# Antibody Fv designs against a Methanobrevibacter plasmid stabilization system protein

The target is a plasmid stabilization system protein from Methanobrevibacter, or possibly one domain of it. The binding site takes in an N-terminal strand, neighboring helices and a loop near the C-terminus.

Target: MSLKKDTYNITLTPSADKYLKHLSKRNKDDVKRIIDTIKEIPDNQYNYKSLEGKFKGAKRARTGDYRIIFTINKKNKPFEIRIHEIGLRKNIYK

Starting Fv: VH: EVQLVESGGGLVQPGGSLRLSCSASGFTFSDYNMHWVRQVPGKGLVWISFTSSDGSSTAYADSVRGRFIISRDNAKNTLYLEMNNLRGEDTAVYYCARNNNAKDDWGQGTLVTVSS VL: DIQLTQSPDSLAVSLGERATINCKSSQSLNEGGRSLLLYNWYQQRPGQPPRLLIHWASDRASGVPDRFSGSGFGTDFTLTITSLQAEDVAIYYCQQAYNNRATFGQGTKLEIK

Predicted structure:
């Protein structure tokens, strides 16, 4: 089945957006990798672990030491992928 | 091969109505969101309306809200734009477009002329 | 409402050289989130319908040569055309989708010379 990127809206929370803006001043290559990982979410949506604890109800993507916490809402089309948090593995669950 | 073919354009008087059709082939029409976009000859592109792949969600530019109705018939692979209470500023080439896809995702357009 | 402003409005570039077109969005971060990566670039050659060049800010559409590239994040996006060819004479539009709505920039006319 073909990729259906155009049936998804991808949005960032203010927290996630701020993180990427800060990171882009120091490491544009890492920002690109994170963005590329986010773009892959629609194709991989059934392969992500559901989270427990602080982020119960969300899923996690990863690239290197980065973790991307997101939800997928399929109640209406286009579907929404909302990026809640982005951070380093060692920091994001605190 | 993806094809989108618009029809239904023509000359109409102010206050009149037209219904545009866009016939789709070469892809699974029901999988894709669809848009109408217009262009006054010699001017830029202006987005008009959106419908989701199953037709359950729609959106309109402020300039046409309340006058234009987007719809689709997935069984017939056809997108529609019902245009009511037409004004001179609605004169344009109207394109249907498949949402955010390959270079063959726009039709050739159909001209609507609103003139006394 | 979101406004997209392109710069420049027009440019002339010699064959084989680089052209750069910028697009800025008026979208506010304080509106509960923003659409990420929904910026597109379209090319419209004289007498033709528009064609998608770049989607999701940086992904080339099928059949688009690699001399076209897109970049950017947030509200500032850039289309770059290297090794300019005669067939690249066109009007270029950026486009943003947000909450099932879309907006086009005003267009940038690219000419050779």
């Amino acid at each position: 089945m073909s990729l259906k990127k155009d049936t998804y809206n991808i949005t960032l929370t203010p927290s996630a957006d701020k993180y990427l803006k800060h990171l882009s001043k120091r490491n544009k290559d890492d920002v690109k990798r994170i963005i590329d990982t986010i773009k892959e979410i629609p194709d991989n949506q059934y392969n992500y672990k559901s989270l427990e604890g602080k982020f119960k109800g969300a899923k996690r993507a990863r690239t290197g030491d980065y973790r991307i916490i997101f939800t997928i809402n399929k109640k209406n089309k286009p579907f929404e992928i909302r990026i809640h948090e982005i951070g380093l593995r060692k920091n994001i669950y605190k | 091969e993806v094809q989108l073919v618009e029809s239904g354009g023509g000359l109409v008087q102010p206050g009149g109505s037209l219904r545009l059709s866009c016939s789709a082939s070469g892809f699974t029409f029901s999988d894709y969101n669809m848009h109408w976009v217009r262009q006054v000859p010699g001017k830029g592109l202006v987005w008009i309306s959106f419908t989701s792949s199953d037709g359950s969600s729609t959106a309109y530019a402020d300039s046409v809200r309340g006058r234009f109705i987007i719809s689709r018939d997935n069984a017939k692979n056809t997108l529609y734009l019902e245009m009511n209470n037409l004004r001179g500023e609605d004169t344009a080439v109207y394109y249907c477009a498949r949402n955010n896809n390959a270079k063959d995702d726009w039709g050739q357009g159909t001209l609507v002329t609103v003139s006394s | 409402d979101i406004q997209l402003t392109q710069s420049p409005d027009s440019l002339a570039v010699s064959l084989g050289e680089r052209a750069t077109i910028n697009c800025k969005s008026s979208q506010s971060l304080n509106e509960g989130g923003r659409s990420l990566l929904l910026y597109n670039w379209y090319q419209q050659r004289p007498g033709q319908p528009p064609r998608l060049l770049i989607h999701w800010a940086s992904d080339r559409a099928s059949g688009v040569p690699d001399r076209f590239s897109g970049s950017g994040f947030g509200t500032d996006f850039t289309l770059t055309i290297t090794s300019l060819q005669a067939e690249d004479v066109a009007i270029y539009y950026c486009q943003q989708a947000y909450n099932n709505r879309a907006t086009f920039g005003q267009g940038t006319k690219l000419e050779i010379k």

All structures and binding effects described here come from prediction rather than experiment. Numbering is sequential along each chain, not by an antibody convention.

Initially, the light chain makes most contacts. Light R34 and L36, in CDR-L1, form backbone hydrogen bonds with target L12 and I10. Light W56 and D59, in CDR-L2, engage target K5 and K39, and light framework residue F73 rests on target L20, K21 and I35. Each design is compared with the baseline, the best sequence up to that point.

## CDR-H3 and the light-chain loops

Design 1, heavy A102→G in CDR-H3, is predicted to boost binding and becomes the baseline. Neither residue touches the target steadily, so any effect is probably indirect, perhaps through loop flexibility. The Fv repositions: light Y98 gains contact with target T11 and light F73 with target S24, while light R34 loses its backbone bond to target L12.

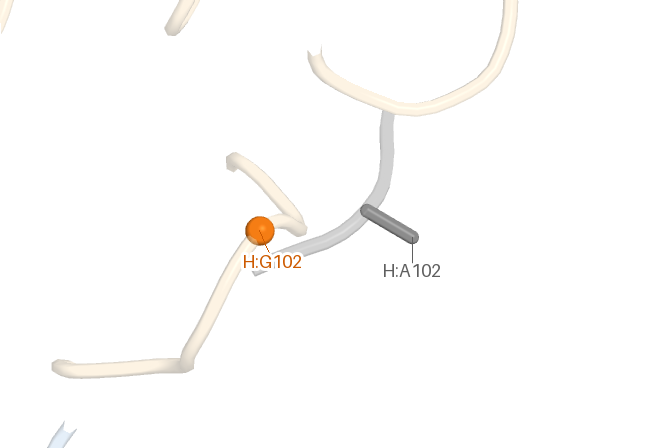
Heavy A102→G, with the old side chain in gray and the new in orange; target residues, blue in these close-ups, are too distant to appear. Throughout, dashed lines are the polar contacts of just the one model drawn; the description keeps to bonds found in a majority of the models.

Design 2 combines heavy K103→L, light L29→I and light Y98→H, and computed binding goes down sharply. Of the original residues, only light Y98 in CDR-L3 has steady contacts, with target N9 and T11. That makes it a suspect, but the variant yields no reliable complex to inspect.

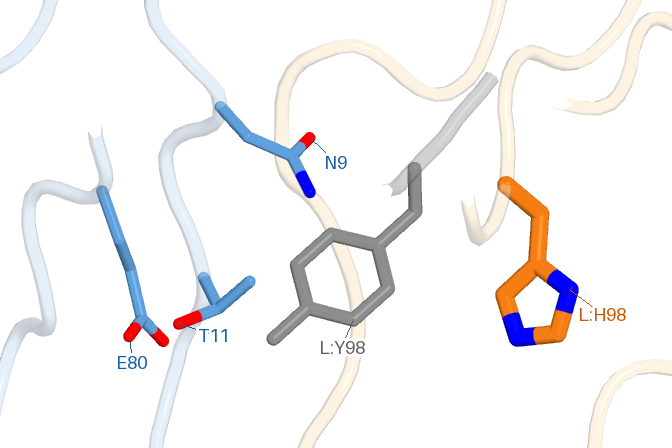
Light Y98→H with target N9, T11 and E80.

With heavy N101→D, light S35→G and light D59→I, design 3 has much weaker predicted binding and no dependable placement. In the baseline, heavy N101 lies against target K5 and D6, light S35 bonds to the target L12 backbone, and light D59 pairs with target K39. Isoleucine cannot keep that salt bridge, although its share of the loss is unknown.

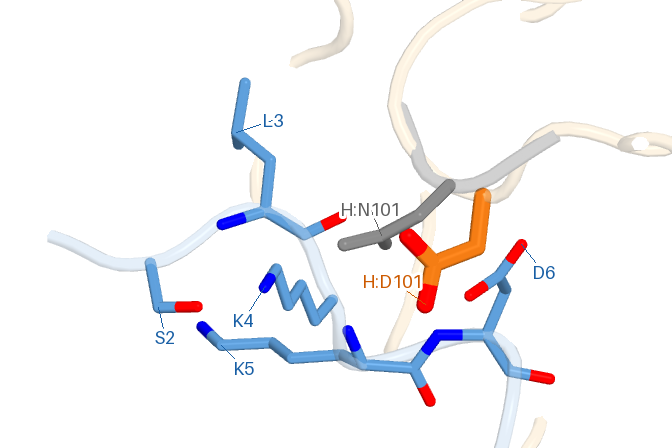
Heavy N101→D, overlaid on the baseline pose, with target L3, K5 and D6.

Design 4 carries light S35→Y, L36→F and L38→I, all in CDR-L1, and predicted binding is reduced. In a shifted pose, light F36 bonds to the target I10 backbone and reaches target L12, I35 and I38. However, light Y35 trades the backbone bond to target L12 for packing on target N9 and T11, and light I38 loses the leucine's contact with target K39. The added hydrophobic packing apparently does not make up for the losses.

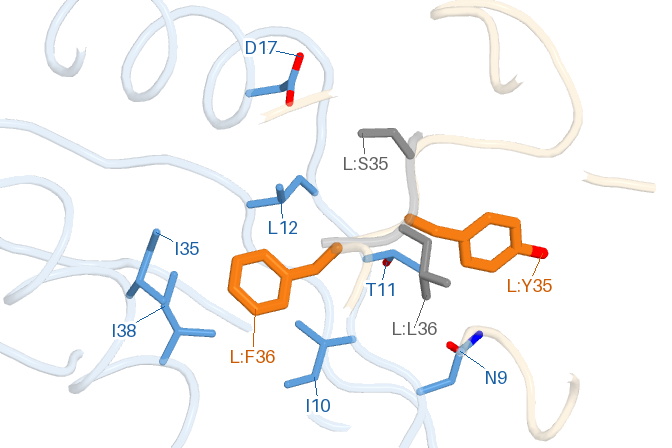
Light L36→F and S35→Y with target N9, I10, T11, L12, I35 and I38.

Light L36→F, Y98→W and N100→D, in design 5, are predicted to diminish binding greatly. Two residues that touch target N9 grow larger, and a charge appears where light N100 grazes target K77 and P78. Crowding is plausible, but no trustworthy model of the complex emerges.

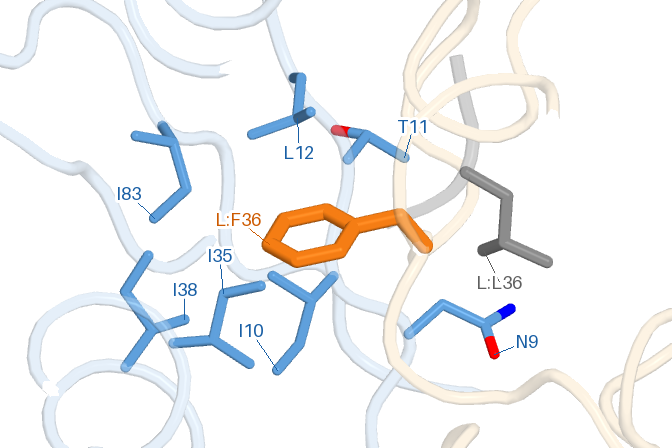
Light L36→F, overlaid on the baseline pose, with target I10, L12, I35 and I38.

## CDR-L1, with CDR-L3 and CDR-H1

Design 6 introduces light L29→I, L38→Q and A102→G. Predicted binding is stronger, and all three are carried forward. Light Q38 gives up the leucine's packing on target K39 and hydrogen-bonds to target N9 and the backbone of target Y8 and I10, a role suited to an amide. Light I29 newly contacts target T13, P14 and D17, whereas light position 102 stays out of contact. As the pose shifts, light R34 regains its bond to target L12 and pairs with target D17. No single substitution can be credited.

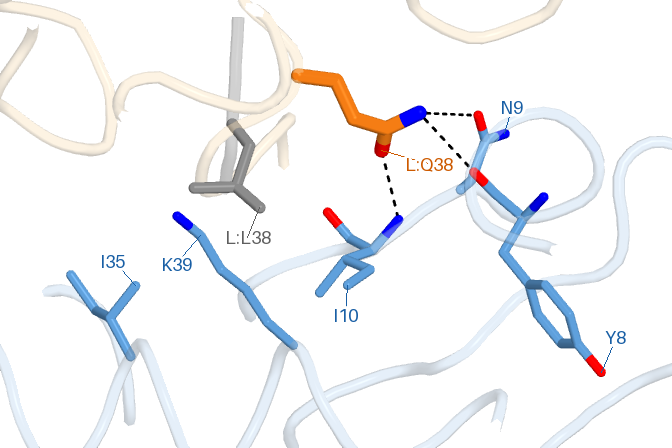
Light L38→Q with target Y8, N9, I10 and K39.

Computed binding goes up with design 7, heavy H35→R plus light L37→M, which becomes the baseline. Light M37 keeps the contact with target K39 and adds target I10, possibly because methionine is longer and more flexible. Heavy position 35 has no steady contact before or after. Elsewhere, heavy D54 gains a salt bridge to target K77, and light Q38 loses its hydrogen bond to target N9.

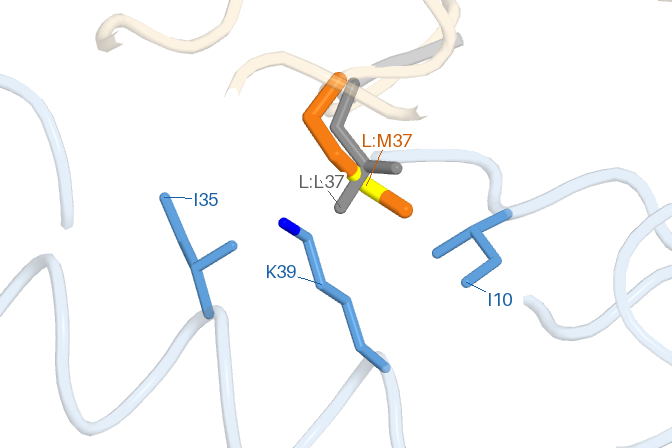
Light L37→M with target I10, I35 and K39.

Design 8 makes one substitution, light L36→V, and predicted binding is far weaker. The leucine bonds to the target I10 backbone and nestles among target I10, L12 and I38. Valine loses that bond and only brushes target I10 and T11, suggesting that it is too short for this hydrophobic patch.

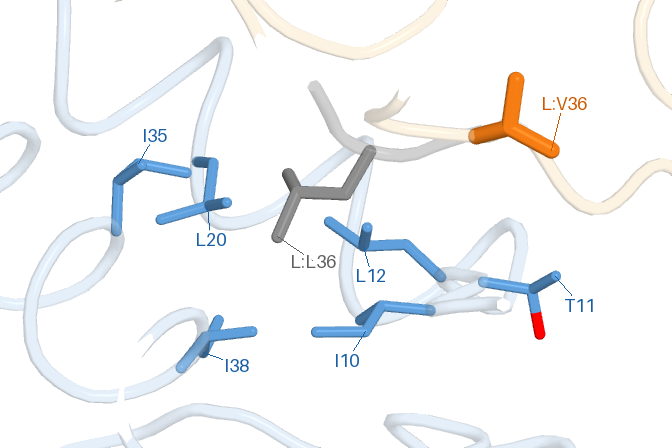
Light L36→V with target I10, T11, L12 and I38.

## The CDR3 loops and their surroundings

In design 9, heavy K103→L and light Y98→H are predicted to diminish binding substantially. Light H98 still touches target N9 but lacks the tyrosine's hydrogen bond to target T11, perhaps for want of reach. Heavy position 103 has no steady contact with either side chain, and light H55 leaves target K5.

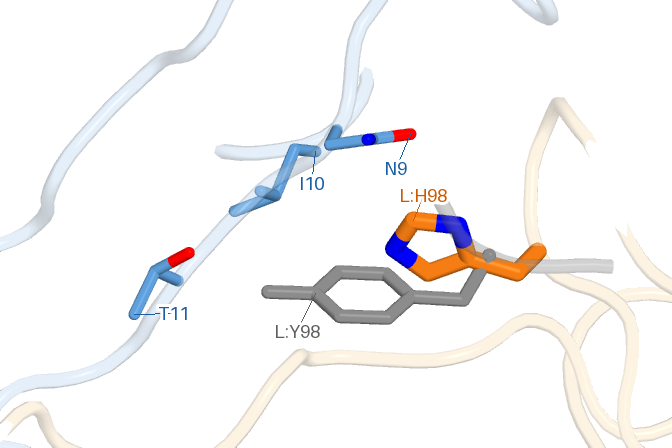
Light Y98→H with target N9, I10 and T11.

Design 10 joins heavy N101→R with light Y98→D and N100→G, and computed binding goes down steeply. Heavy N101 normally touches target L3 and bonds to target D6, light Y98 engages target N9 and T11, and light N100 rests on target P78. The Fv moves and no replacement holds a steady contact, even though arginine could in principle pair with target D6.

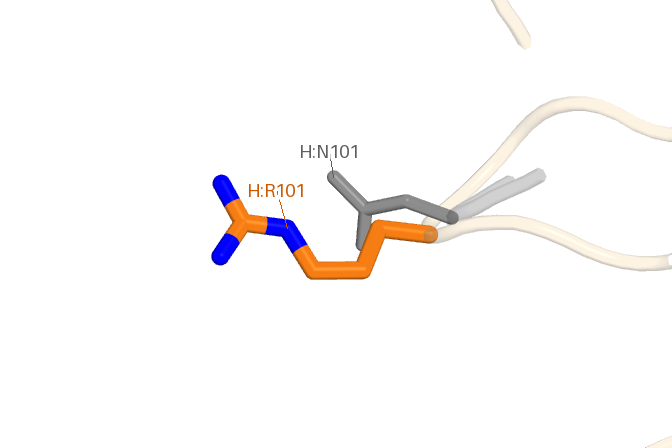
Heavy N101→R, with the baseline binder overlaid on the new pose and no target residue near enough to show.

For design 11, heavy N100→H with light R34→V, predicted binding is greatly reduced, and the Fv cannot be placed reliably. Heavy N100 only skims target D6, whereas light R34 bonds to the target L12 backbone and pairs with target D17. Valine would remove possible repulsion from target K21, but also that salt bridge.

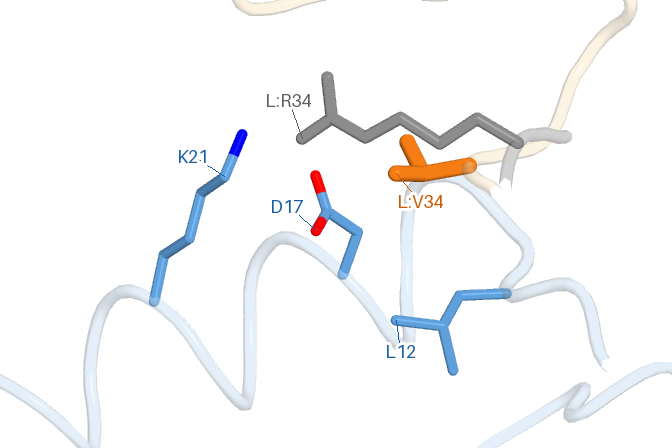
Light R34→V with target L12, D17 and K21.

Design 12, light H55→K in the framework, leaves predicted binding essentially unchanged and is not adopted. Packing on target K5 gives way to contact with target M1 and a salt bridge to target D6. The two arrangements appear roughly equivalent.

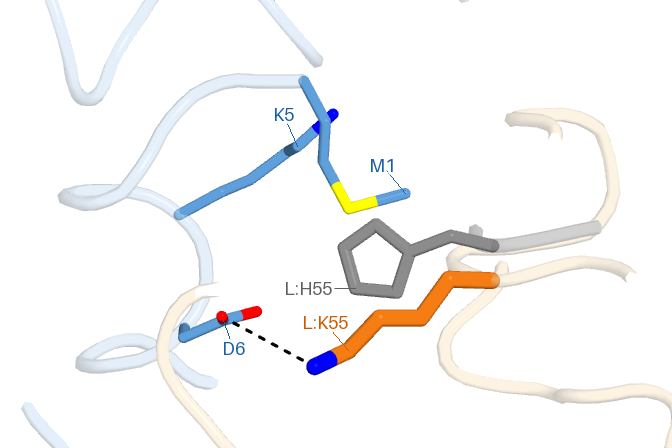
Light H55→K with target M1, K5 and D6.

Design 13 combines heavy R35→H, heavy K103→L and light Y98→H. Computed binding stays about level, and the baseline is kept. Light H98 again lacks the bond to target T11, and neither heavy position contacts the target steadily. Heavy D31 gains a hydrogen bond to target K4, and heavy N99 and G102 to target D6, which may offset that loss and two broken salt bridges. Only the reversion at heavy position 35 separates this from design 9, so the cost of the other two substitutions depends on context.

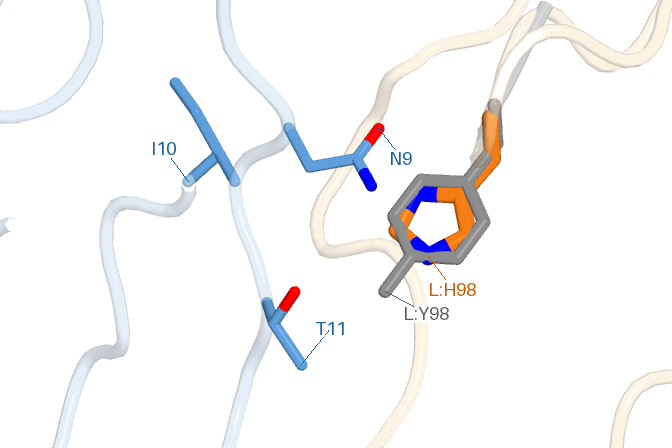
Light Y98→H with target N9, I10 and T11.

Predicted binding is much weaker for design 14, light A97→G with Y98→H. Light position 97 stays out of steady contact. As in design 9, light H98 retains target N9 without bonding to target T11, and light H55 loses target K5.

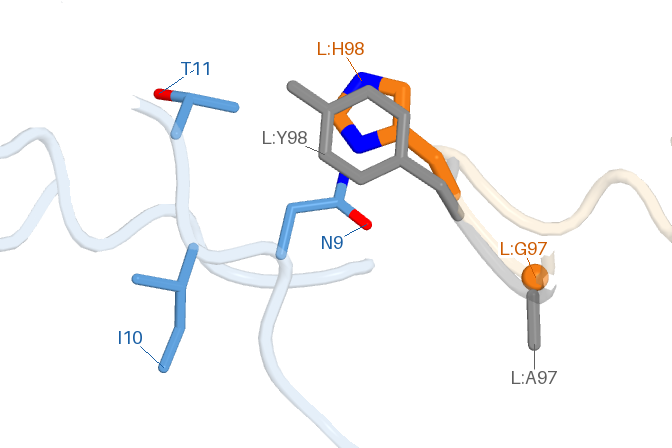
Light Y98→H and A97→G with target N9, I10 and T11.

## CDR-L1 and CDR-L3 along the target strand

Light R34→P and N100→Y, in design 15, are predicted to diminish binding severely, and no credible complex results. Proline has neither a backbone NH nor a charge, so it may disrupt the arginine's bonds to target L12 and D17. The tyrosine also adds bulk beside target P78, and the two effects cannot be separated.

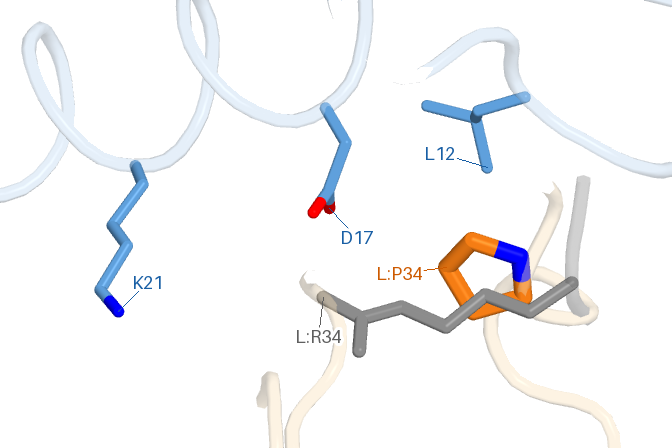
Light R34→P with target L12, D17 and K21.

With light Y98→D alone, design 16, computed binding goes down a long way. The aspartate touches and hydrogen-bonds to target N9 but loses target T11. The pose shifts, drawing light L36 off target I38 and light M37 off target I10. The tyrosine may therefore help position the neighboring CDR-L1 loop.

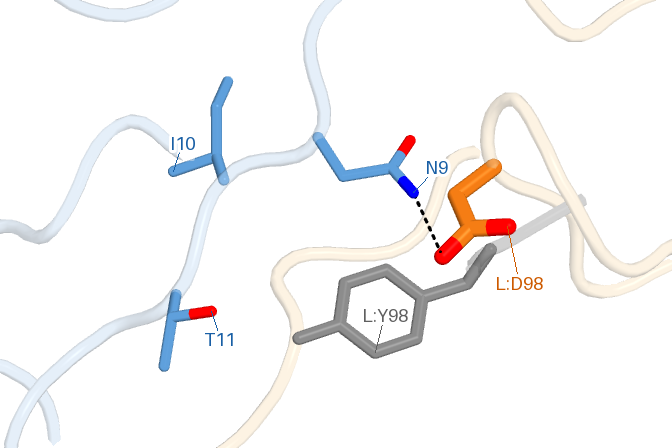
Light Y98→D with target N9, I10 and T11.

Design 17 pairs light E31→Y with Q38→W, and predicted binding is strongly reduced. Light E31 is marginal, just reaching target P14 and R82, but light Q38 bonds to the backbone of target Y8 and I10. A bulky indole probably cannot reproduce those bonds, although the variant's placement is too uncertain to tell.

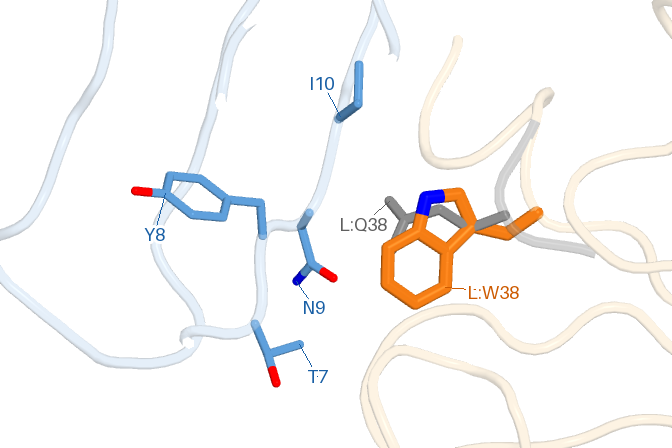
Light Q38→W with target Y8, N9 and I10.

In design 18, light L36→I and Y98→I, predicted binding is far weaker, without a dependable pose. Isoleucine at light position 36 branches near the backbone, like valine, and may fit poorly against target I10, L12 and I38. At light position 98, it has no hydroxyl to offer target T11.

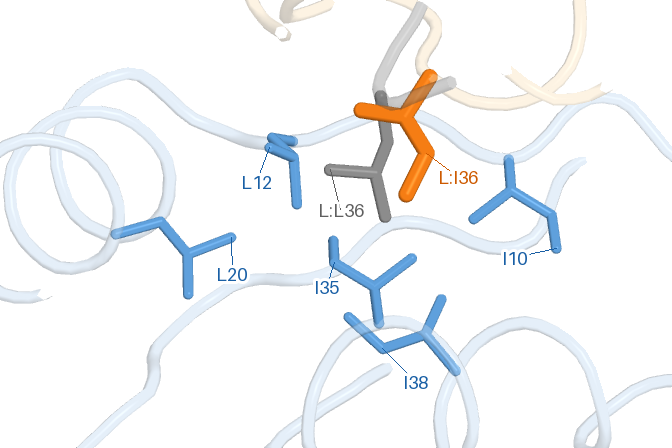
Light L36→I with target I10, L12 and I38.

## The interface as a whole

Design 7 is the best overall, with a confidently modelled interface and much stronger predicted binding than the start. It carries heavy H35→R and A102→G, and light L29→I, L37→M, L38→Q and A102→G.

Final Fv: VH: EVQLVESGGGLVQPGGSLRLSCSASGFTFSDYNMRWVRQVPGKGLVWISFTSSDGSSTAYADSVRGRFIISRDNAKNTLYLEMNNLRGEDTAVYYCARNNNGKDDWGQGTLVTVSS VL: DIQLTQSPDSLAVSLGERATINCKSSQSINEGGRSLMQYNWYQQRPGQPPRLLIHWASDRASGVPDRFSGSGFGTDFTLTITSLQAEDVAIYYCQQAYNNRGTFGQGTKLEIK

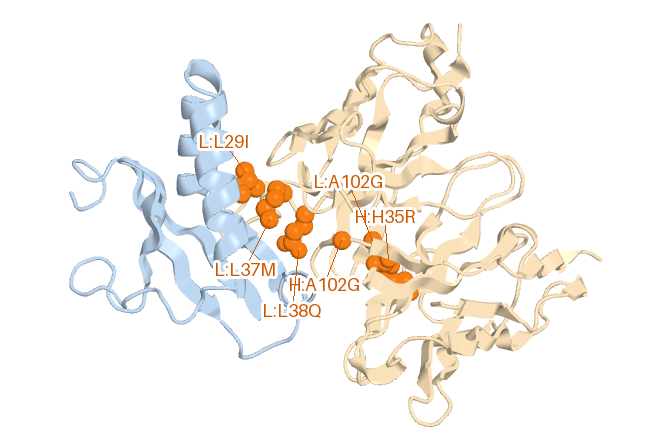
The final complex, with the target in pale blue, the binder in pale orange and side chains that differ from the start as orange spheres.

The predictions favor a CDR-L1 that pairs with the target backbone from Y8 to L12. The clearest side-chain preferences, each supported by a single substitution, are leucine at light position 36, against target I10, L12 and I38, and tyrosine at light position 98, spanning target N9 and T11.

Evidence from combined substitutions supports an amide at light position 38 for the strand backbone, hydrophobic residues at light 29 and 37, and a positive charge at light 34 for target D17. It also supports an acid at light 59 for target K5 and K39, and asparagine at heavy 101 beside target D6. Light W56 and F73 supply aromatic packing but are never varied.

The predictions disfavor β-branched residues at light position 36 and, in most contexts, replacing light Y98. Proline at light 34 and tryptophan at light 38 also warrant caution, and an added salt bridge does not by itself ensure stronger predicted binding.